Client: This site on a bacterial 2-on-2 hemoglobin poses a mixed chemical problem: its largely helical surface sets nonpolar side chains, which favor burial, among charged ones, which need water or a partner.

The target sequence is: MPLGEAEVFDALGPGGFGPLVAAFYRRVRADDLLGPMYPPGEWAQAEWRLRAFLDQRFGGPMAYSERRGHPRLRMRHAPFAIGEPERDRWLALMAAAMEEVAVSDAVTEVVAPFFLMVAEGMRNR

My starting nanobody is: QLQLVESGGGLVQAGGSMRLSCAASRNVRNDAMGWHRQAPGKQRELVAKIIMGFILYADSVKGRFTISRDNTKNTVYLQMNSLKVEDTAVYYCAATDIDIRKDYWGQGTQVTVSS

Modelled complex:
């Protein structure tokens, strides 16, 4: 009845998490709170890392493990304070991206708890 | 400016249900909206928060309380079921404008659960 985590990649359709992550990072790049936390010129790599991580995590290709990228490295080890406002912004931008790409309710049920965990795990305050 | 007005509190017997409402003075679709509570002699604690489509609950209320939002009415609700005496508190509606990182609070509404 509910999708398993390993079924999500296929359920998203062509491109897996690619369209979602692209919509998300377009918003992050323009965001006054989260955008400055990324080095200029690194947006394509940040997008690839998150996409590859999510694809692998949810039943897609193993490309992330092969290249050893980490989608949240900079925020955890940067000089930036990451508290509840940054967590909430991250979630708000992800929710808007999910709405834009029309992520199904079935997929949302599986990934939303994971996105909550990811966003909370970024906090260092 | 954002003004928040809570309603729906009162006296209820343990095991009962109650619904709180929080009317916002503007559209709050993009705000982080939530409920906090403060029992006598205790610190204010998060009860539930909704951020567009993501929902967080305190462990003590999971499965019993439900937060929801009606954006056409600029209103956030807290449905409280299976109420316990320890749920007795003043319940505050809160909003955070995520863009400017400013918090807004309502005046609070008393919920009293009698045994």
């Amino acid at each position: 009845m509910p999708l398993g985590e390993a079924e999500v990649f296929d359920a998203l359709g062509p491109g897996g998490f690619g369209p979602l992550v692209a919509a998300f990072y377009r918003r992050v790049r323009a965001d006054d709170l989260l955008g400055p936390m990324y080095p200029p010129g690194e947006w394509a790599q940040a997008e690839w890392r998150l996409r590859a991580f999510l694809d692998q995590r949810f039943g897609g290709p193993m490309a992330y493990s092969e290249r050893r990228g980490h989608p949240r490295l900079r925020m955890r080890h940067a000089p930036f304070a990451i508290g509840e406002p940054e967590r909430d912004r991250w979630l708000a931008l992800m929710a808007a991206a999910m709405e834009e790409v029309a992520v199904s309710d079935a997929v949302t049920e599986v990934v939303a708890p994971f996105f909550l965990m990811v966003a909370e795990g970024m906090r260092n305050r | 400016q954002l003004q928040l007005v809570e309603s729906g509190g009162g006296l209820v017997q343990a095991g009962g249900s109650m619904r709180l409402s929080c009317a916002a003075s503007r559209n709050v679709r993009n705000d982080a909206m939530g409920w906090h509570r403060q029992a006598p002699g205790k610190q204010r604690e998060l009860v539930a928060k909704i951020i567009m489509g993501f929902i967080l609950y305190a462990d003590s209320v999971k499965g019993r309380f439900t937060i929801s939002r009606d954006n056409t009415k600029n209103t956030v609700y807290l449905q409280m079921n299976s109420l316990k005496v320890e749920d007795t508190a003043v319940y505050y509606c809160a909003a955070t404008d995520i863009d400017i990182r400013k918090d807004y609070w309502g005046q609070g509404t008393q919920v009293t659960v009698s045994s």

Consultant: All structures and binding outcomes here are computed rather than measured. Initially, the binder's CDR2 loop covers nonpolar target residues including Leu91, Ala95, Phe115 and Leu116, and forms a salt bridge to Asp88. Its CDR3 loop meets target Arg89 and Leu33.

Client: I need predicted binding at least as good as the start's. Does p.Leu56Tyr in the nanobody clear that bar?

Consultant: No, it is predicted to fall far short. Leu56 in CDR2 rests against target Leu116, whereas the tyrosine variant has no reliably modelled binding arrangement. The bulky, rigid ring may be hard to accommodate.

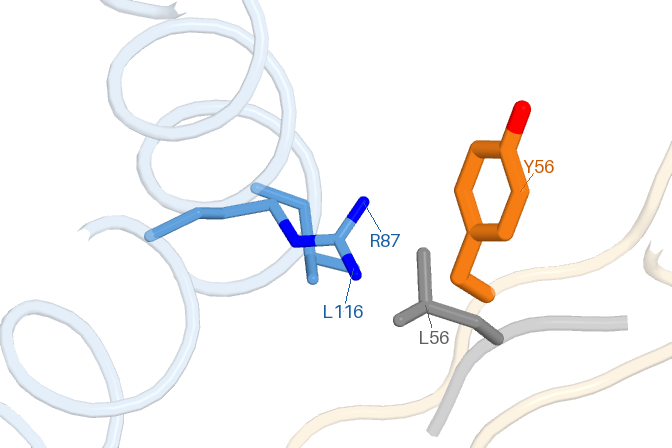
The p.Leu56Tyr change, with the old side chain in gray, the new one in orange, and target Arg87 and Leu116 in blue. The close-ups each come from a single predicted structure, whose polar contacts are dashed; the description keeps to bonds found in a majority of the models.

Client: Is the p.Phe54Thr variant expected to be a poorer binder than the start?

Consultant: Yes, far poorer in the prediction. Phe54 in CDR2 nestles among target Leu91, Ala95, Ala112, Phe115 and Leu116. With threonine the binder's placement is uncertain, plausibly because a small, polar side chain cannot cover that nonpolar patch.

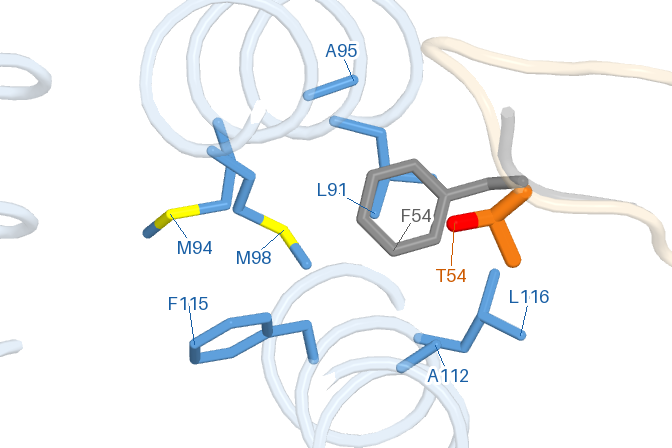
The p.Phe54Thr variant overlaid on the earlier design's pose, with target Leu91, Ala95, Phe115 and Leu116.

Client: Characterise the binding outcome of p.Ile51Met.

Consultant: Predicted binding is severely impaired. Ile51 in CDR2 sits against target Asp88, Leu91 and Ala92, and methionine yields no dependable complex. Both are hydrophobic, so isoleucine's compact, branched shape probably matters.

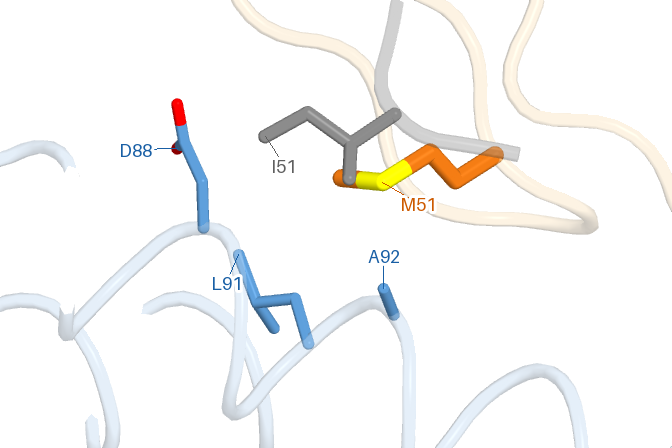
The p.Ile51Met change beside target Asp88, Leu91 and Ala92.

Client: Describe the shift in predicted affinity resulting from p.Gly53Arg.

Consultant: Predicted affinity rises, making this the best design so far. Gly53 in CDR2 has no consistent contact, while arginine reaches target Thr108. Binder Lys49 also gains a salt bridge to target Glu84, so the benefit may combine added surface contact with a small adjustment of the loop.

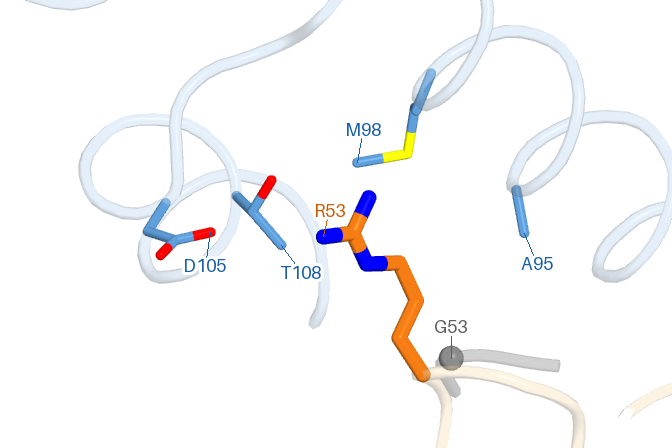
The p.Gly53Arg change with target Ala95, Met98, Asp105 and Thr108.

Client: With Arg53 carried forward, a quick sanity check on p.Phe54Ala: gain, loss, or wash?

Consultant: A large predicted loss. Alanine removes the ring that spans the target patch around Leu91 and Phe115, and no convincing docked arrangement remains. A methyl group presumably buries too little surface.

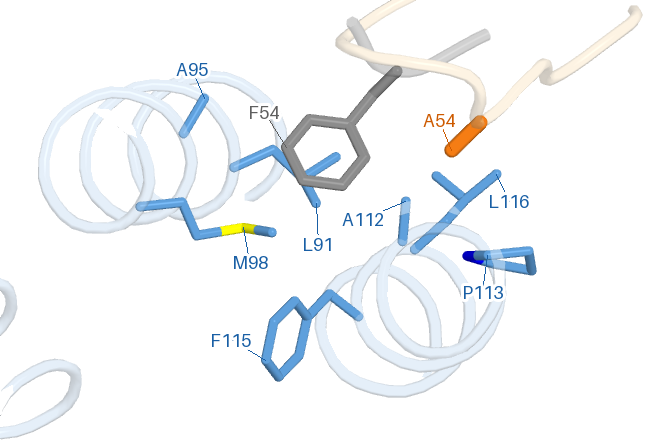
The p.Phe54Ala change among target Leu91, Ala95, Ala112, Phe115 and Leu116.

Client: Does p.Leu56Glu at least match the best design so far?

Consultant: Yes, it surpasses it in predicted binding, so Glu56 is kept. The binder trades leucine's contact with target Leu116 for a salt bridge to target Arg87. That pairing apparently outweighs both the lost packing and the nearby negative charge of target Glu120.

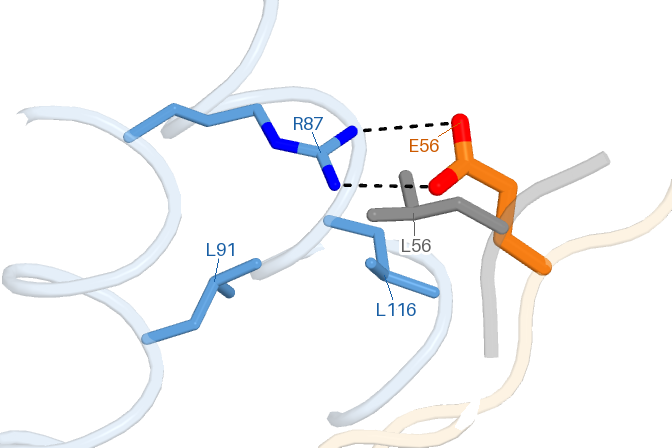
The p.Leu56Glu change with target Arg87, Leu91 and Leu116.

Client: Against the design carrying Arg53 and Glu56, is p.Ile51Ser predicted to bind more poorly?

Consultant: Yes, the predicted drop is large. Isoleucine here touches target Asp88 and Ala92, while serine makes no lasting contact. Binder Phe54 also loses target Met94, although binder Glu56 picks up target Leu116. Serine is probably too small and polar to fill the space.

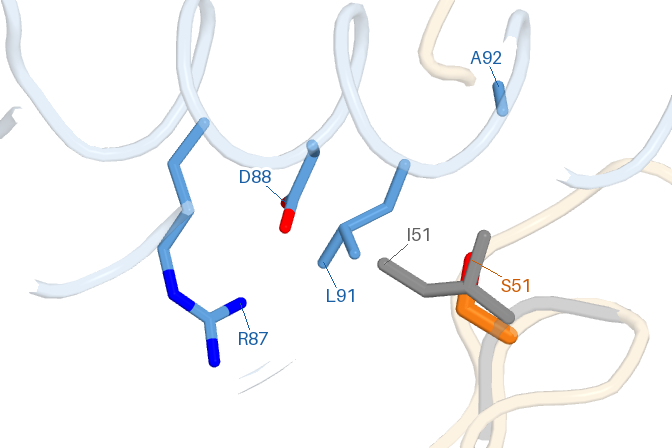
The p.Ile51Ser change near target Arg87, Asp88, Leu91 and Ala92.

Client: How would you characterise the outcome of p.Arg53Trp?

Consultant: Predicted binding is essentially unchanged, and Arg53 stays. In the best design so far, arginine forms a salt bridge with target Asp105 and both touches and hydrogen-bonds to Thr108. Tryptophan instead lies across target Ala95, Met98, Glu99 and Thr108.

Elsewhere, target Ala92 gains contact with binder Ile98 and loses it with binder Ile51, while binder Phe54 loses target Met94 and Leu116. The new packing seems to roughly repay what is given up.

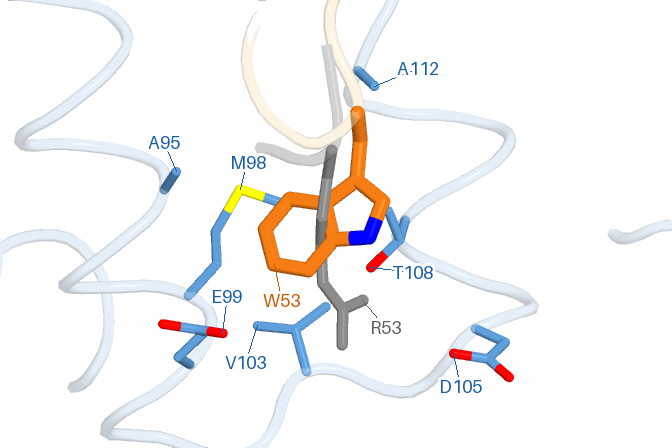
The p.Arg53Trp change with target Ala95, Met98, Glu99, Asp105 and Thr108.

Client: What happens to predicted affinity with p.Arg29Leu?

Consultant: Predicted affinity falls. Arg29 in CDR1 forms a salt bridge with target Glu99, whereas leucine, shorter and uncharged, finds no regular partner. This suggests that the charge pair contributes even though it lies outside the main CDR2 contact.

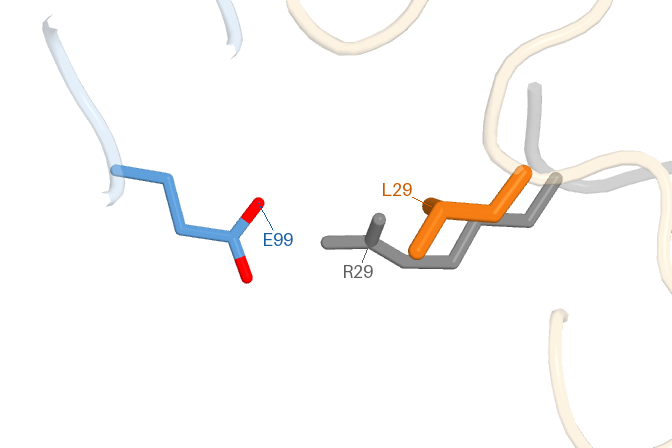
The p.Arg29Leu change beside target Glu99.

Client: Quick check on p.Asp99Gly: gain, loss, or wash?

Consultant: A predicted wash, so the binder keeps Asp99. This CDR3 residue hydrogen-bonds to target Arg89 through its backbone, and glycine does the same. A backbone bond needs no particular side chain, which may explain the tolerance.

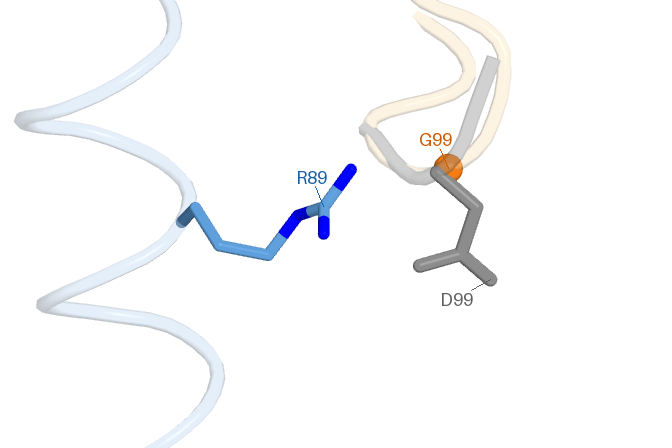
The p.Asp99Gly change beside target Arg89.

Client: My bar is still the best design so far. Does p.Ile51Val clear it?

Consultant: No, its predicted binding falls short. Isoleucine presses against target Asp88 and Ala92, but valine only grazes Asp88 and Leu91, while binder Met52 gains contact with target Ala92. Valine keeps the branching and is a carbon smaller, which may be why it costs less than serine or methionine yet still cannot match isoleucine.

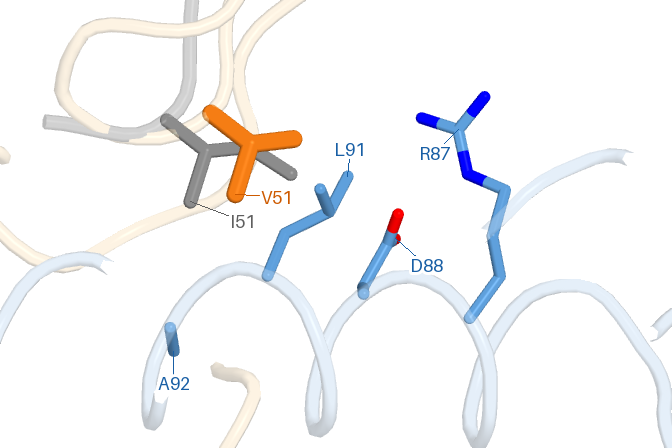
The p.Ile51Val change near target Arg87, Asp88, Leu91 and Ala92.

Client: Is p.Lys49Tyr modelled as a poorer binder than the best design so far?

Consultant: Yes, it is predicted to be much poorer. Lys49 in CDR2 bridges to target Glu84 and Asp88, despite the positive target Arg87 nearby. The tyrosine variant cannot be placed with confidence. Losing the charge pairing is a likely cause, though the ring's bulk could also contribute.

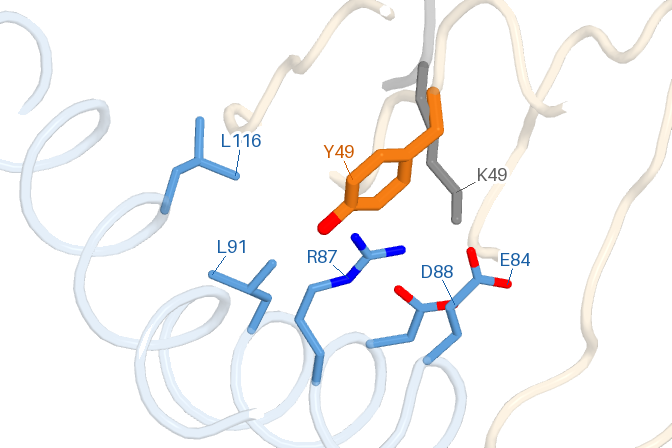
The p.Lys49Tyr change with target Glu84, Arg87 and Asp88.

Client: Characterise the binding outcome of p.Phe54Asp.

Consultant: Computed binding is greatly impaired. Phenylalanine now contacts target Leu91, Met94, Ala95, Ala112, Phe115 and Leu116, and aspartate leaves the complex without a trustworthy geometry. Beyond the loss of the ring, stripping water from a carboxylate against such a nonpolar surface would be costly.

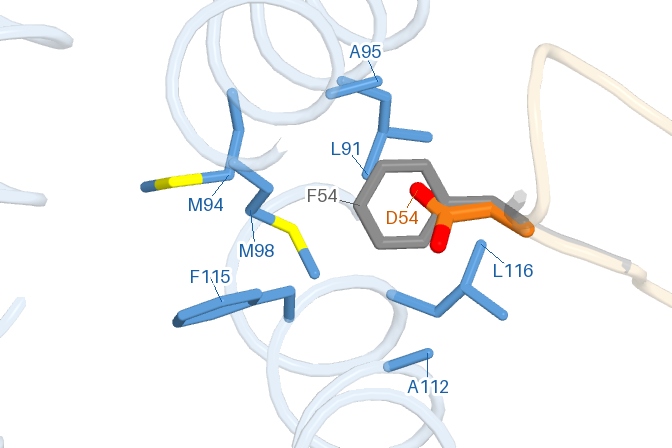
The p.Phe54Asp variant overlaid on the earlier design's pose, with target Leu91, Met94, Ala95 and Phe115.

Client: Describe the effect of p.Arg101Ile on predicted affinity.

Consultant: Predicted affinity drops. Arg101 in CDR3 lies against target Leu33 and Pro85, and so does isoleucine. The contacts do not explain the difference.

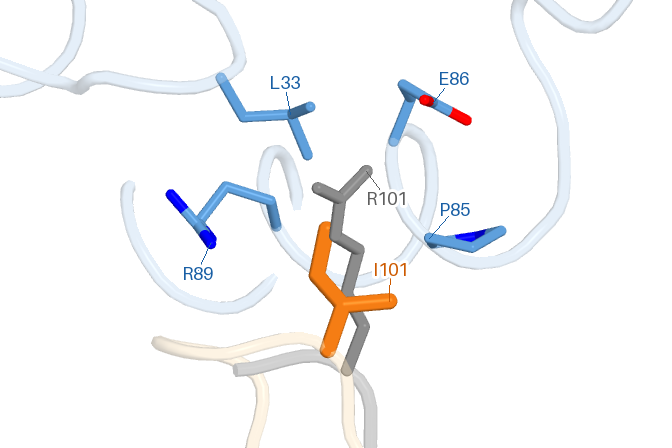
The p.Arg101Ile change with target Leu33, Pro85, Glu86 and Arg89.

Client: And p.Phe54Thr, this time alongside Arg53 and Glu56: gain, loss, or wash?

Consultant: A heavy predicted loss, as in the starting design. Phenylalanine's broad contact around target Leu91 and Phe115 again gives way to an uncertain placement. The added salt bridges apparently cannot stand in for the ring.

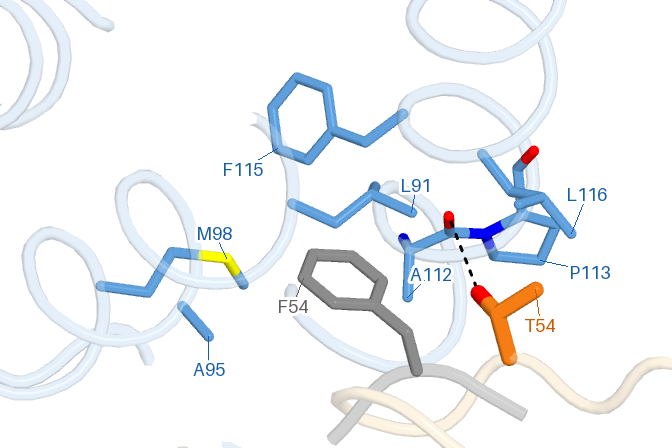
The p.Phe54Thr change among target Leu91, Ala95, Ala112, Phe115 and Leu116.

Client: I need something no worse than the best design so far. Does p.Ile98Asp qualify?

Consultant: No, it is predicted to miss by a wide margin. Ile98 in CDR3 leans on target Asp88 and Arg89 and makes a backbone hydrogen bond to Arg89. Aspartate replaces all this with a salt bridge to Arg89. Binder Asp99 loses its own backbone bond to that arginine, while binder Arg101 gains a salt bridge to target Asp32. The new charge pairs seem a poor exchange for close packing and backbone bonding.

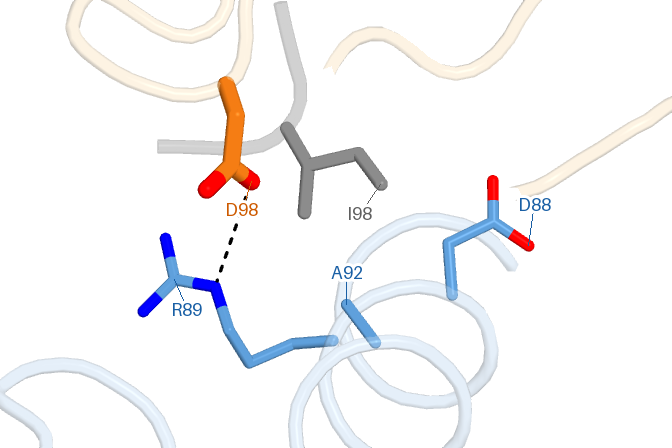
The p.Ile98Asp change with target Asp88, Arg89 and Ala92.

Client: Is the p.Glu56Asp variant expected to bind less well than the best design so far?

Consultant: Yes, it is a poorer binder in the prediction. Both acids pair with target Arg87. Aspartate also touches target Leu116, which binder Phe54 stops contacting. The shorter side chain may need a less favorable loop position to make the bridge, though the contacts alone do not settle it.

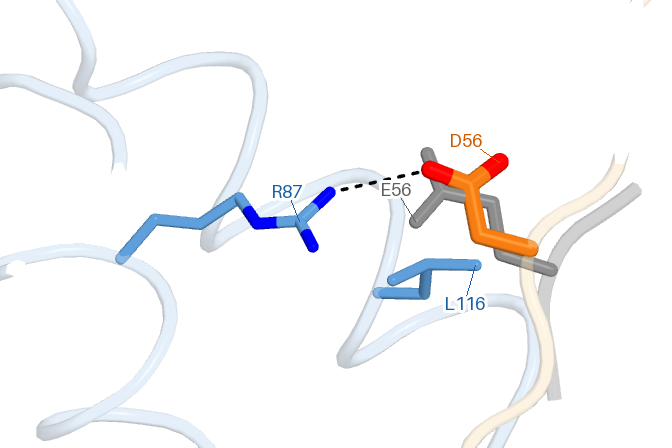
The p.Glu56Asp change beside target Arg87 and Leu116.

Client: How would you characterise p.Met52Gln?

Consultant: Predicted binding improves, and Gln52 is kept. Either residue at this CDR2 position rests on target Ala95. Meanwhile binder Ile51 loses target Ala92, binder Arg53 loses its hydrogen bond to target Thr108, and binder Phe54 loses target Leu116. These contacts do not account for the gain. An amide might suit the position if it is partly exposed to water, but that is conjecture.

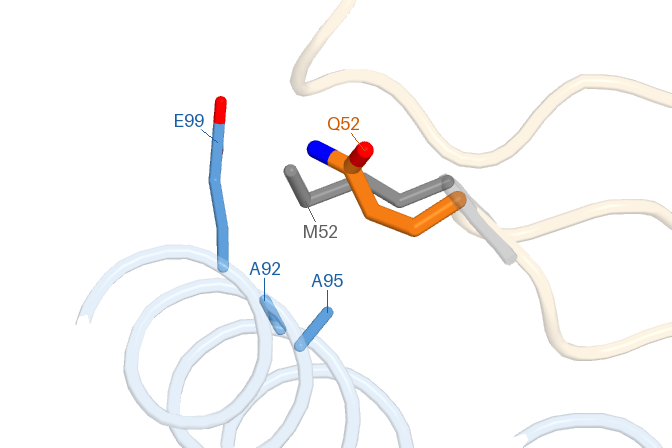
The p.Met52Gln change with target Ala92, Ala95 and Glu99.

Client: Which design ranks highest overall?

Consultant: The one combining p.Met52Gln, p.Gly53Arg and p.Leu56Glu. Its predicted binding is far better than the start's, and its interface is modelled with confidence.

Its sequence is: QLQLVESGGGLVQAGGSMRLSCAASRNVRNDAMGWHRQAPGKQRELVAKIIQRFIEYADSVKGRFTISRDNTKNTVYLQMNSLKVEDTAVYYCAATDIDIRKDYWGQGTQVTVSS

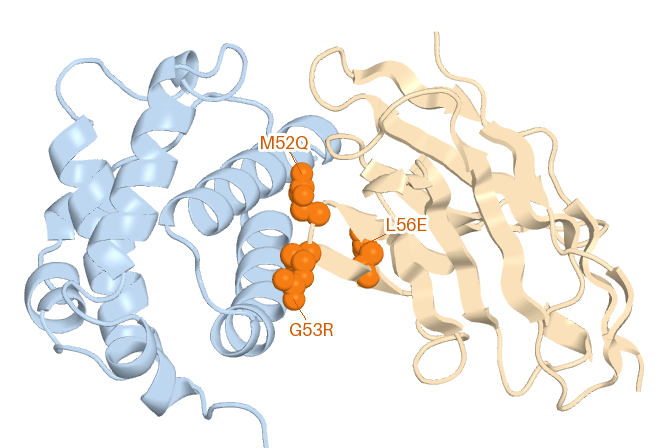
The whole final complex, with the target in pale blue, the binder in pale orange, and binder side chains Gln52, Arg53 and Glu56 as orange spheres.

Client: So what does this target want from a binder?

Consultant: The predictions favor closely fitting hydrophobic side chains at binder positions 54, 51 and 98. Phe54 supplies an aromatic ring for target Leu91, Met94, Ala95, Ala112 and Phe115. Ile51, against target Asp88, outranks even its near relatives. Ile98 covers target Asp88, Arg89 and Ala92, and its backbone joins that of binder Asp99 in bonding to Arg89.

Around these, the predictions favor complementary charges with enough reach: binder Lys49 for target Glu84 and Asp88, binder Glu56 for target Arg87, and binder Arg29 for target Glu99. Binder position 53 does about equally well with arginine, which pairs with target Asp105, or tryptophan, which packs more widely. Binder Gln52 and Arg101 are preferred for less clear reasons, and position 99 tolerates glycine.

They argue against small or charged replacements for binder Phe54, reshaping Ile51, putting tyrosine at 49 or 56, shortening Glu56, and giving up the packing and backbone bonds around Ile98 for a salt bridge.